Scientist: The target is the probable septum site-determining protein MinC from Eubacteriales: MENGAKVISFKGTAEGLVITIPEEMETDRIMDQIAMKVKAAERFFRGAKLKVIYRGKKLSADEEKRLVNVMQENSSVTVEDVKYEVVPPPVEIEKPQNISGMPLRRIYFKDLEEGPCKFIRGTVRGGTRILFEGNVVVIGDVNPGSEIVAAGNVVIFGALRGMVHAGADGNRDAFVAALRLAPTQLRIGDIITRCPDTDEDGEIQPEIAVVREGRIYVEPL

The starting design is a 66-residue minibinder: RSVYDRMMGVLDSGKVDGYPRDAAFLRRNAERLKAGEITEDEFNEIVLMALLPERVFELVLEAFAQ

Co-folded model of the target and the binder:
């Protein structure tokens, strides 16, 4: 199974820079493209300290060292770590502390408002990106490799295992709720975090994620 | 060219018309940069961490390469 020529791509994340390397690209070409990309975008990367996560082609330890050297020789970045990612790690979310007198879920539900809502009945499969200018409700699972971006709230009546961005216009008052909240990445407004997997896979434990004081908190429903 | 001008060039180019939410996000933060509410380094970090679609992130990097 041979593909035509592909290019290296960069993507920013909360943890650092993700580099996607075509599996069939030769090492010398990989290094040339990396050098070109970091040098061309030097002003963006200007003195940054980055963790590098790469996907696709697995590099040897020597090739990983060469990758780091190439990035640091062709830009002012400092590469703090390099790792290969086969399966995205679980997103960790701090569970909220008990808050005296008022559960977080009550605060965030007291002003339920009207707004456009997109209902998706069925599983959102990997490789699918859902974009909507309102609230999104999925009656089904959201699999790894999928992405949901909503200007408003996101509700998953099923297992959320993909990437989700609620409040995509920067609204930190948006929330994400699921019967099983295990996203690969979770973003509300401009706040990004990981979701911890504190229960067995497949077990229903409905939870809601909200932003408070610049951090994402998760609580049982 | 300032970071603000480079970002407005991308946003006005039509190349991000298929990503209106990401375009709005970039525009909002570019305006914060112009207003002095955030520094250029803060802007770059926000964009890096924003989980922009790969296509949009690549367009941003291309703008910075000019």
């Amino acid at each position: 199974m041979e593909n035509g020529a592909k290019v290296i791509s960069f993507k920013g994340t909360a943890e650092g820079l993700v580099i996607t390397i075509p599996e069939e690209m030769e090492t010398d070409r990989i290094m040339d493209q990396i050098a070109m990309k970091v040098k061309a975008a030097e002003r963006f990367f200007r003195g940054a300290k980055l963790k590098v996560i790469y996907r696709g082609k697995k590099l040897s330890a020597d090739e990983e060292k060469r990758l780091v050297n190439v990035m640091q020789e062709n830009s002012s970045v400092t590469v703090e770590d390099v790792k290969y990612e086969v399966v995205p790690p679980p997103v960790e979310i701090e569970k909220p502390q008990n808050i005296s007198g008022m559960p977080l879920r009550r605060i965030y539900f007291k002003d339920l408002e009207e707004g456009p809502c997109k209902f998706i009945r069925g599983t959102v499969r990997g490789g699918t990106r859902i974009l909507f200018e309102g609230n999104v409700v999925v009656i089904g699972d959201v699999n790894p490799g999928s992405e949901i971006v909503a200007a408003g709230n996101v509700v998953i009546f099923g297992a959320l295992r993909g990437m989700v961005h609620a409040g995509a216009d920067g609204n930190r008052d948006a929330f994400v709720a699921a019967l099983r909240l295990a996203p690969t990445q979770l973003r509300i407004g401009d706040i990004i975090t990981r979701c911890p997997d504190t229960d067995e896979d497949g077990e229903i434990q409905p939870e809601i994620a909200v932003v408070r004081e610049g951090r994402i908190y998760v609580e049982p429903l | 060219r300032s970071v603000y001008d480079r970002m407005m060039g991308v946003l006005d180019s039509g190349k991000v018309d298929g990503y209106p939410r990401d375009a709005a996000f970039l525009r909002r933060n570019a305006e914060r940069l112009k207003a002095g509410e955030i520094t250029e380094d803060e802007f770059n970090e926000i964009v890096l961490m924003a989980l922009l679609p790969e296509r949009v992130f690549e367009l941003v990097l291309e703008a910075f390469a000019q």

How does it sit?

Colleague: All structures and outcomes here are computed predictions, with no experimental testing. The binder leans mainly on its third and fourth helices, which cover the target's S9 to T13 strand and the helical patch around F44. Binder acids pair with target K37, R43 and R46. This design is our first parent sequence, the running best against which a variant is judged.

Scientist: In helix 3, binder N44 rests on target F44 and hydrogen-bonds to the backbone of R43 and F44. What does N44→W do?

Colleague: It underperforms in silico, so asparagine stays. The variant cannot be placed reliably on the target. Possibly the bulky ring cannot replace a small amide so near the backbone.

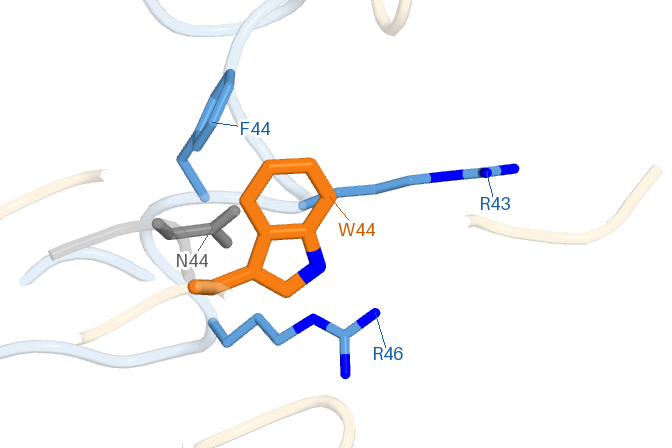
N44→W, with the old side chain in gray, the new one in orange, and target R43, F44 and R46 in blue. In every panel, a dashed line is a polar contact in that particular model; the text counts only contacts that most of the models share.

Scientist: Binder L51, in a loop, lies against target T13 and M163. How does L51→N fare?

Colleague: The modelled interface improves greatly, making this the parent sequence. The binder repositions, and N51 still touches T13 while forming a backbone-to-backbone hydrogen bond with target G12. Binder R21 also reaches target D173. A compact polar residue may help the loop settle against the strand.

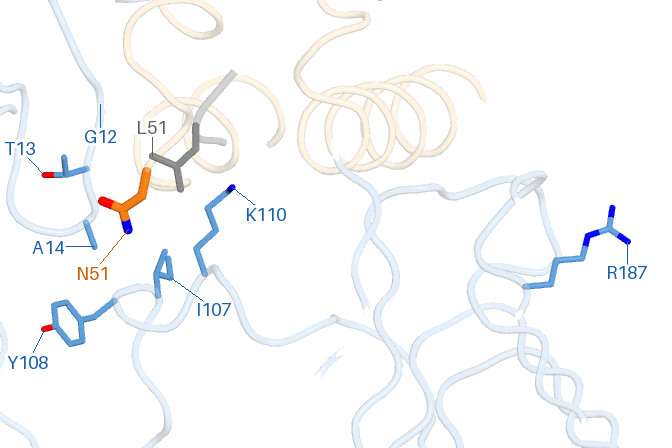
L51→N with target G12, T13, A14 and surrounding residues.

Scientist: What about A50→Y, at a helix 3 position with no stable target contact?

Colleague: It is predicted to be neutral and is not kept. Tyrosine finds no steady partner either. As the binder moves, its M49, N51 and L52 gain hydrogen bonds while R21 leaves target D173, with no net benefit.

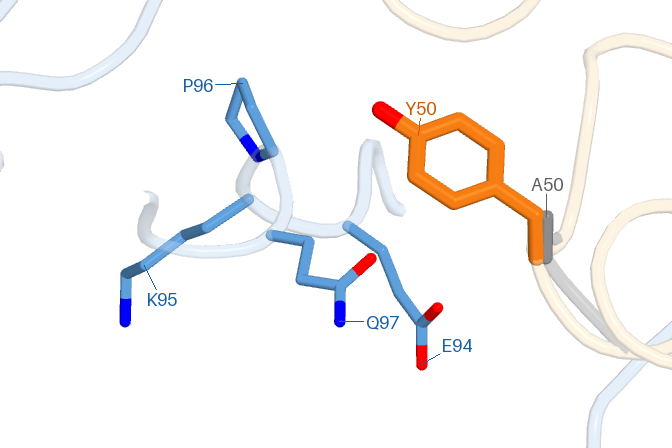
A50→Y with target E94, K95, P96 and Q97, the old binder overlaid on the new pose.

Scientist: Near the binder's N-terminus, S2 only grazes target R43. And S2→Q?

Colleague: That scores below the parent sequence. Glutamine hydrogen-bonds to R43, but the binder shifts and its R1 loses a backbone hydrogen bond to that same arginine. The exchange may be a poor one.

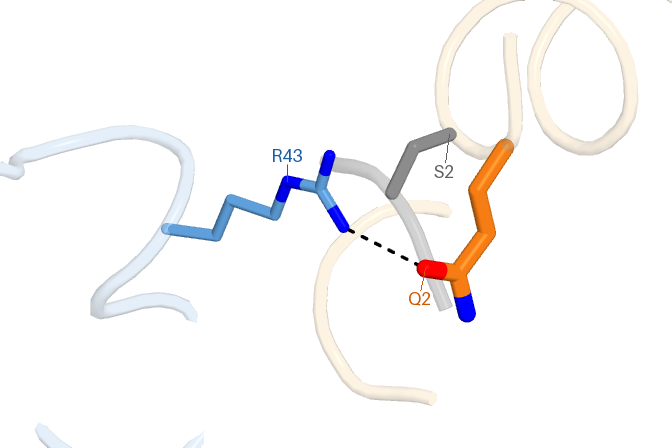
S2→Q beside target R43.

Scientist: In helix 4, binder E54 touches and hydrogen-bonds to target S9. What happens with E54→Q?

Colleague: The modelled interface deteriorates. Glutamine keeps both interactions, though the binder moves and its R21 loses target D173. The negative charge may matter, but the local contacts don't show why.

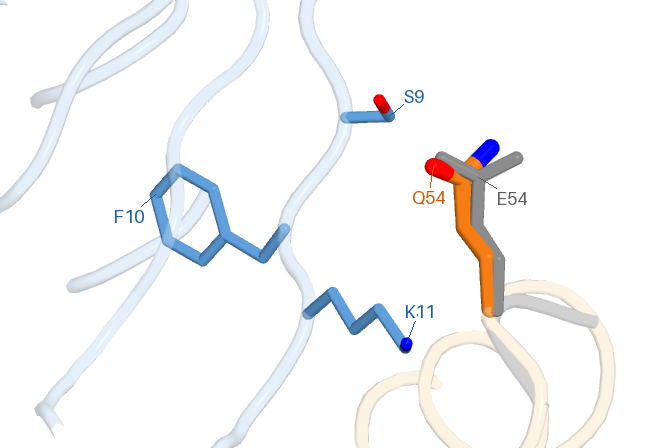
E54→Q with target S9, F10 and K11, the old binder overlaid.

Scientist: Binder A65 meets target A40 at the end of that helix. How about A65→K?

Colleague: It is predicted to be deleterious. Lysine still touches A40, so the contacts leave this unexplained. Perhaps a positive charge is unwelcome along a target helix carrying K37 and R43.

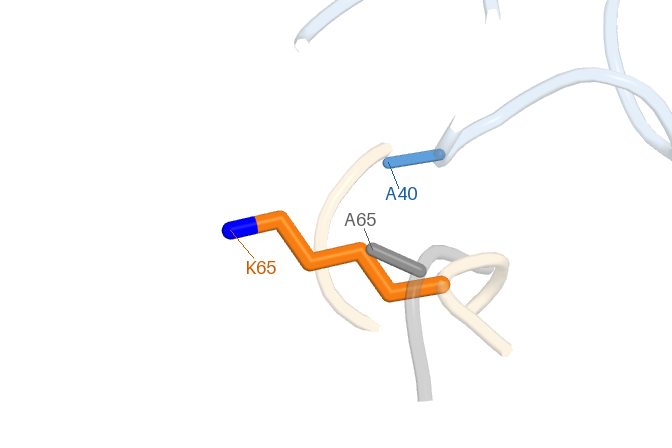
A65→K beside target A40, the old binder overlaid.

Scientist: Binder E58, in helix 4, touches target S9, hydrogen-bonds to the F10 backbone and forms a salt bridge with K37. What does E58→D do?

Colleague: It scores far below the parent sequence. Aspartate retains only the salt bridge, and binder R21 leaves target D173 as the pose changes. Being one carbon shorter, the side chain probably supplies the charge without reaching the strand.

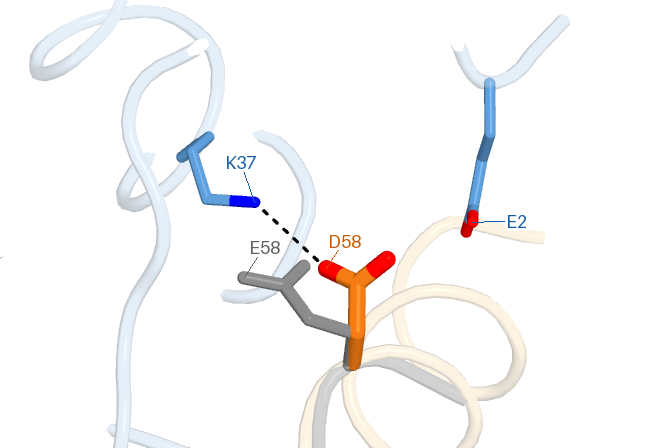
E58→D with target E2 and K37, the old binder overlaid.

Scientist: Back at binder E54, the partner of target S9, what about E54→M?

Colleague: It underperforms in silico. Methionine touches S9 without the hydrogen bond, and the shifted binder loses its N51 bond to target G12 and its R21 contact with target D173. Taken with the glutamine variant, this suggests a preference for the carboxylate itself.

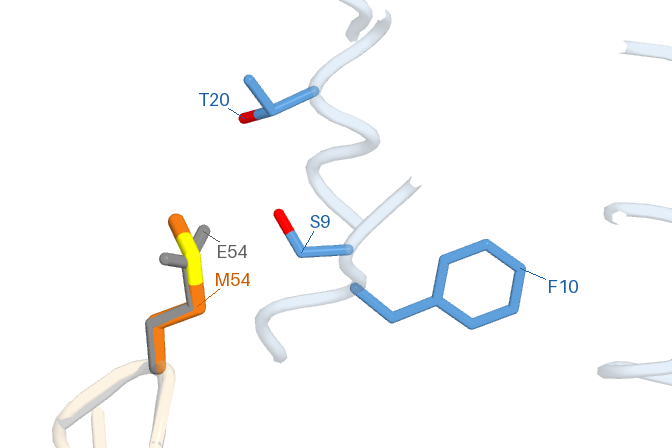
E54→M with target S9, F10 and T20, the old binder overlaid.

Scientist: In helix 1, binder R6 sits near target R43, another positive charge. How does R6→I compare?

Colleague: It outperforms the parent sequence in silico and is carried forward with N51. Isoleucine hardly contacts R43, and binder V60 loses touch with target F44. The benefit therefore probably comes from removing repulsion.

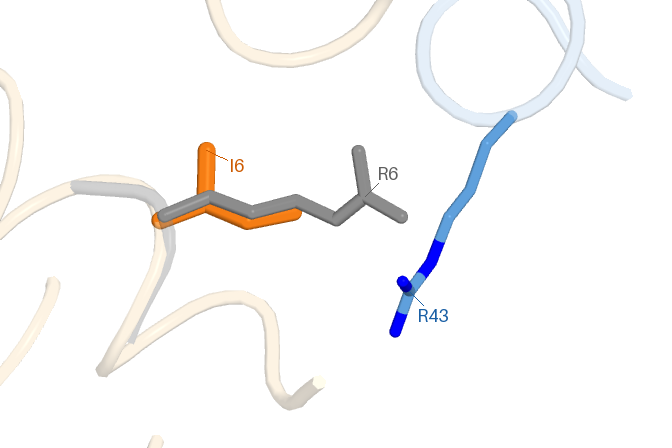
R6→I beside target R43, the old binder overlaid.

Scientist: Binder E40, in helix 3, forms a salt bridge with target R43. What follows from E40→W?

Colleague: The modelled interface deteriorates sharply. Tryptophan and binder V60 both reach target F44, but the salt bridge disappears. In the altered pose, binder N44 loses its bond to target R43 and its packing against F44, while binder N51 leaves target T13. The charge pair likely helps position this helix.

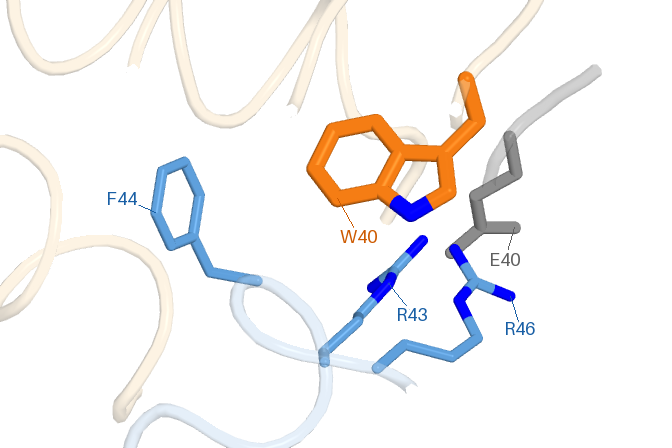
E40→W with target R43, F44 and R46.

Scientist: Binder N51 has its backbone bond to target G12 and touches T13. And N51→Y?

Colleague: It is predicted to be strongly deleterious. Tyrosine lies against target T13 and A14 and hydrogen-bonds to E15, but the binder moves and the G12 bond is lost. Like leucine, this larger side chain may keep the two backbones from pairing.

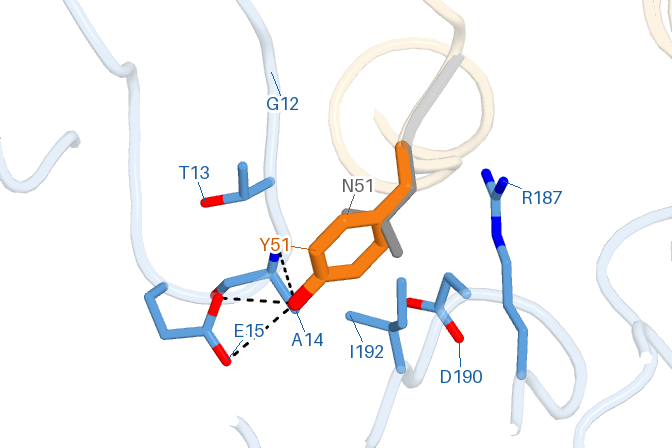
N51→Y with target G12, T13, A14, E15 and surrounding residues, the old binder overlaid.

Scientist: Binder M49, in helix 3, rests against target A14. What does M49→Y do?

Colleague: It scores about level with the parent sequence, so methionine stays. Tyrosine makes the same contact despite a shift in pose, suggesting that either side chain serves.

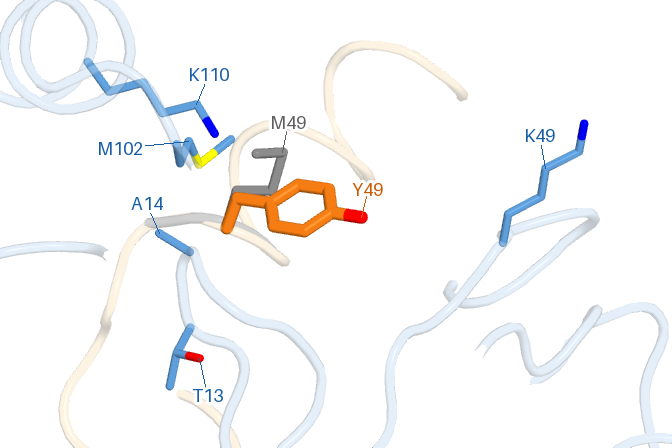
M49→Y with target T13, A14, K49, M102 and K110, the old binder overlaid.

Scientist: Binder E45, on the same helix, has no lasting target contact. How about E45→R?

Colleague: It is predicted to be beneficial and joins I6 and N51 in the parent sequence. Arginine hydrogen-bonds to the backbone of target F44 and R46 and touches A48. The binder adjusts, and its N44 gives up the bond to target F44. Arginine's length and hydrogen-bond donors probably suit these backbone carbonyls, despite the positive charges nearby.

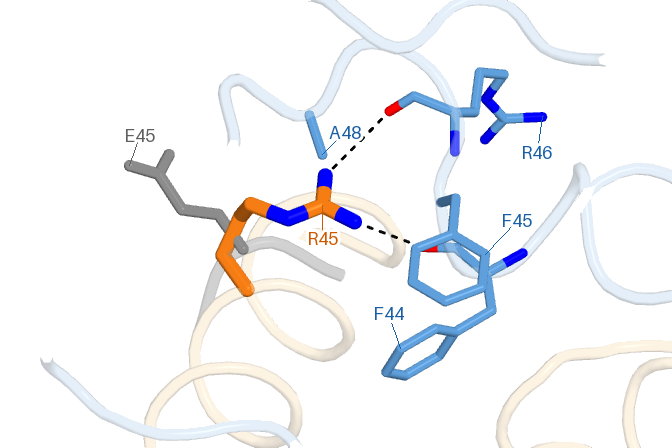
E45→R with target F44, F45, R46 and A48.

Scientist: In helix 4, binder F57 nestles among target F10, K11, G12, L17 and F44. What happens with F57→V?

Colleague: It underperforms by a wide margin in silico. Valine merely brushes F10. The binder shifts, its L48 loses a backbone bond to target T13, and its N51 trades contacts with target T13 and A14 for a bond to K11. Valine seems too small to fill the ring's space.

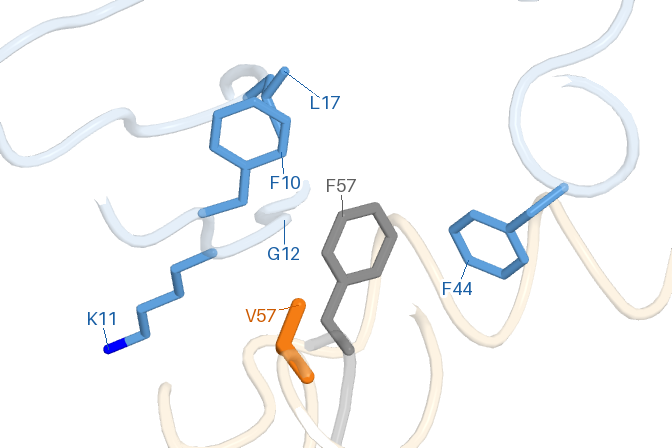
F57→V with target F10, K11, G12, L17 and F44.

Scientist: Binder L48, in helix 3, makes that backbone bond to target T13 and touches F44 and L50. What about L48→K?

Colleague: The modelled interface deteriorates greatly. In a shifted pose, lysine keeps the T13 bond, touches target F44 and F45 and bonds to the F44 backbone, but loses L50. Placing a charge in this hydrophobic patch probably costs more than the added bond repays.

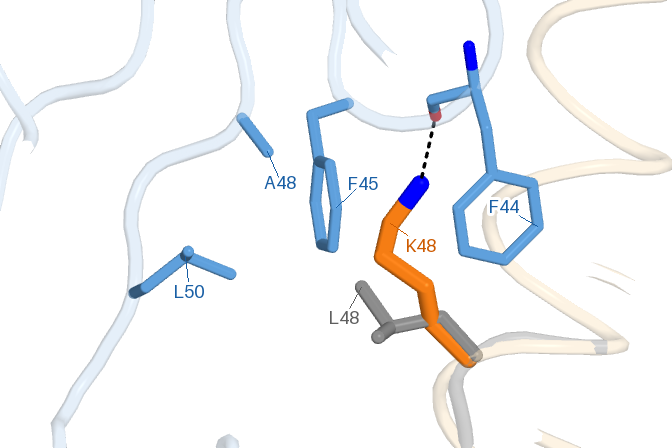
L48→K with target F44, F45, A48 and L50, the old binder overlaid.

Scientist: Binder F64, in helix 4, covers target A41, R43 and F44. How does F64→L fare?

Colleague: It scores below the parent sequence. Leucine reaches only F44, and as the binder moves, its N51 loses a bond to the target A14 backbone. The broad aromatic face apparently spans this helix better.

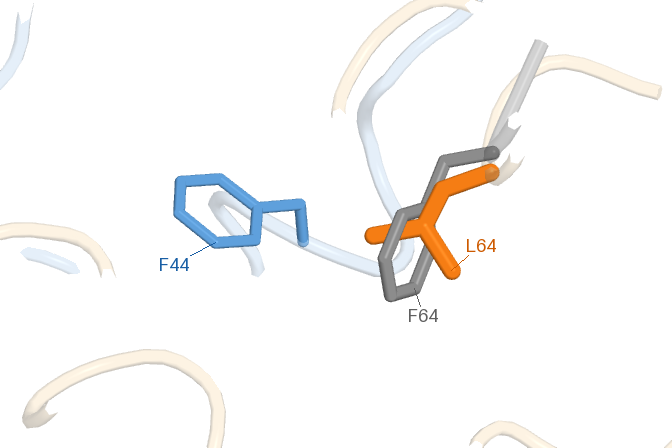
F64→L beside target F44, the old binder overlaid.

Scientist: Binder P53 is a loop residue without a consistent target partner. And P53→N?

Colleague: The predicted effect is neutral, and proline stays. Asparagine finds no partner either. Binder M49 gains a bond to the target A14 backbone while binder N51 loses one, possibly an even trade.

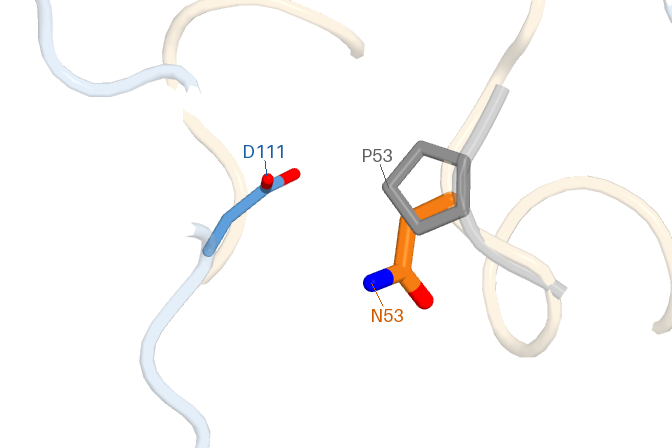
P53→N with target D111, the old binder overlaid.

Scientist: In this parent sequence, R21 on helix 2 has no stable target contact. What does R21→H do?

Colleague: It scores about the same and is not adopted. Histidine touches target I204 in a shifted pose, and the bond to target A14 again passes from binder N51 to M49. The new contact seems to add little.

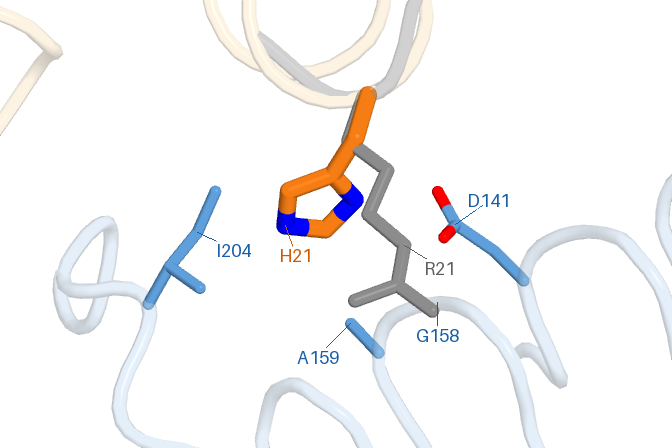
R21→H with target D141, G158, A159 and I204, the old binder overlaid.

Scientist: Which design comes out best overall?

Colleague: The one carrying R6→I/E45→R/L51→N. It scores far above the start, and its interface is predicted with confidence. Its sequence is: RSVYDIMMGVLDSGKVDGYPRDAAFLRRNAERLKAGEITEDEFNRIVLMANLPERVFELVLEAFAQ

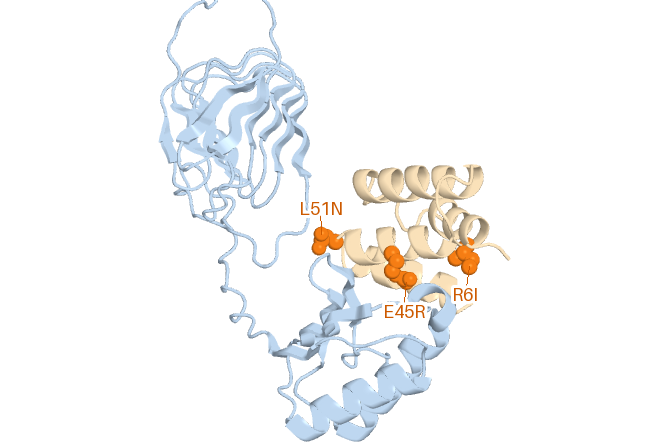
The final complex, with the target pale blue, the binder pale orange and the R6→I/E45→R/L51→N side chains as orange spheres.

Scientist: So what does this target want from a binder?

Colleague: The predictions favor a hydrophobic core around target F44, with leucine at binder position 48 and aromatic rings at 57 and 64. Along the target strand, they favor a compact asparagine at binder position 51 that permits backbone pairing, and glutamates at 54 and 58, with reach especially important at 58. Around target R43 to R46, they favor an acid at binder position 40, a small amide at 44, an arginine at 45 that reaches the backbone, and an uncharged residue at 6.

They disfavor shrinking the binder's aromatic anchors, putting lysine at 48 or 65, lengthening serine 2 to glutamine, and placing bulky rings at 40, 44 or 51. Binder positions 21, 49, 50 and 53 tolerate the changes tried without gain. In these models, a new contact seldom makes up for disturbing the core packing or the backbone pairing.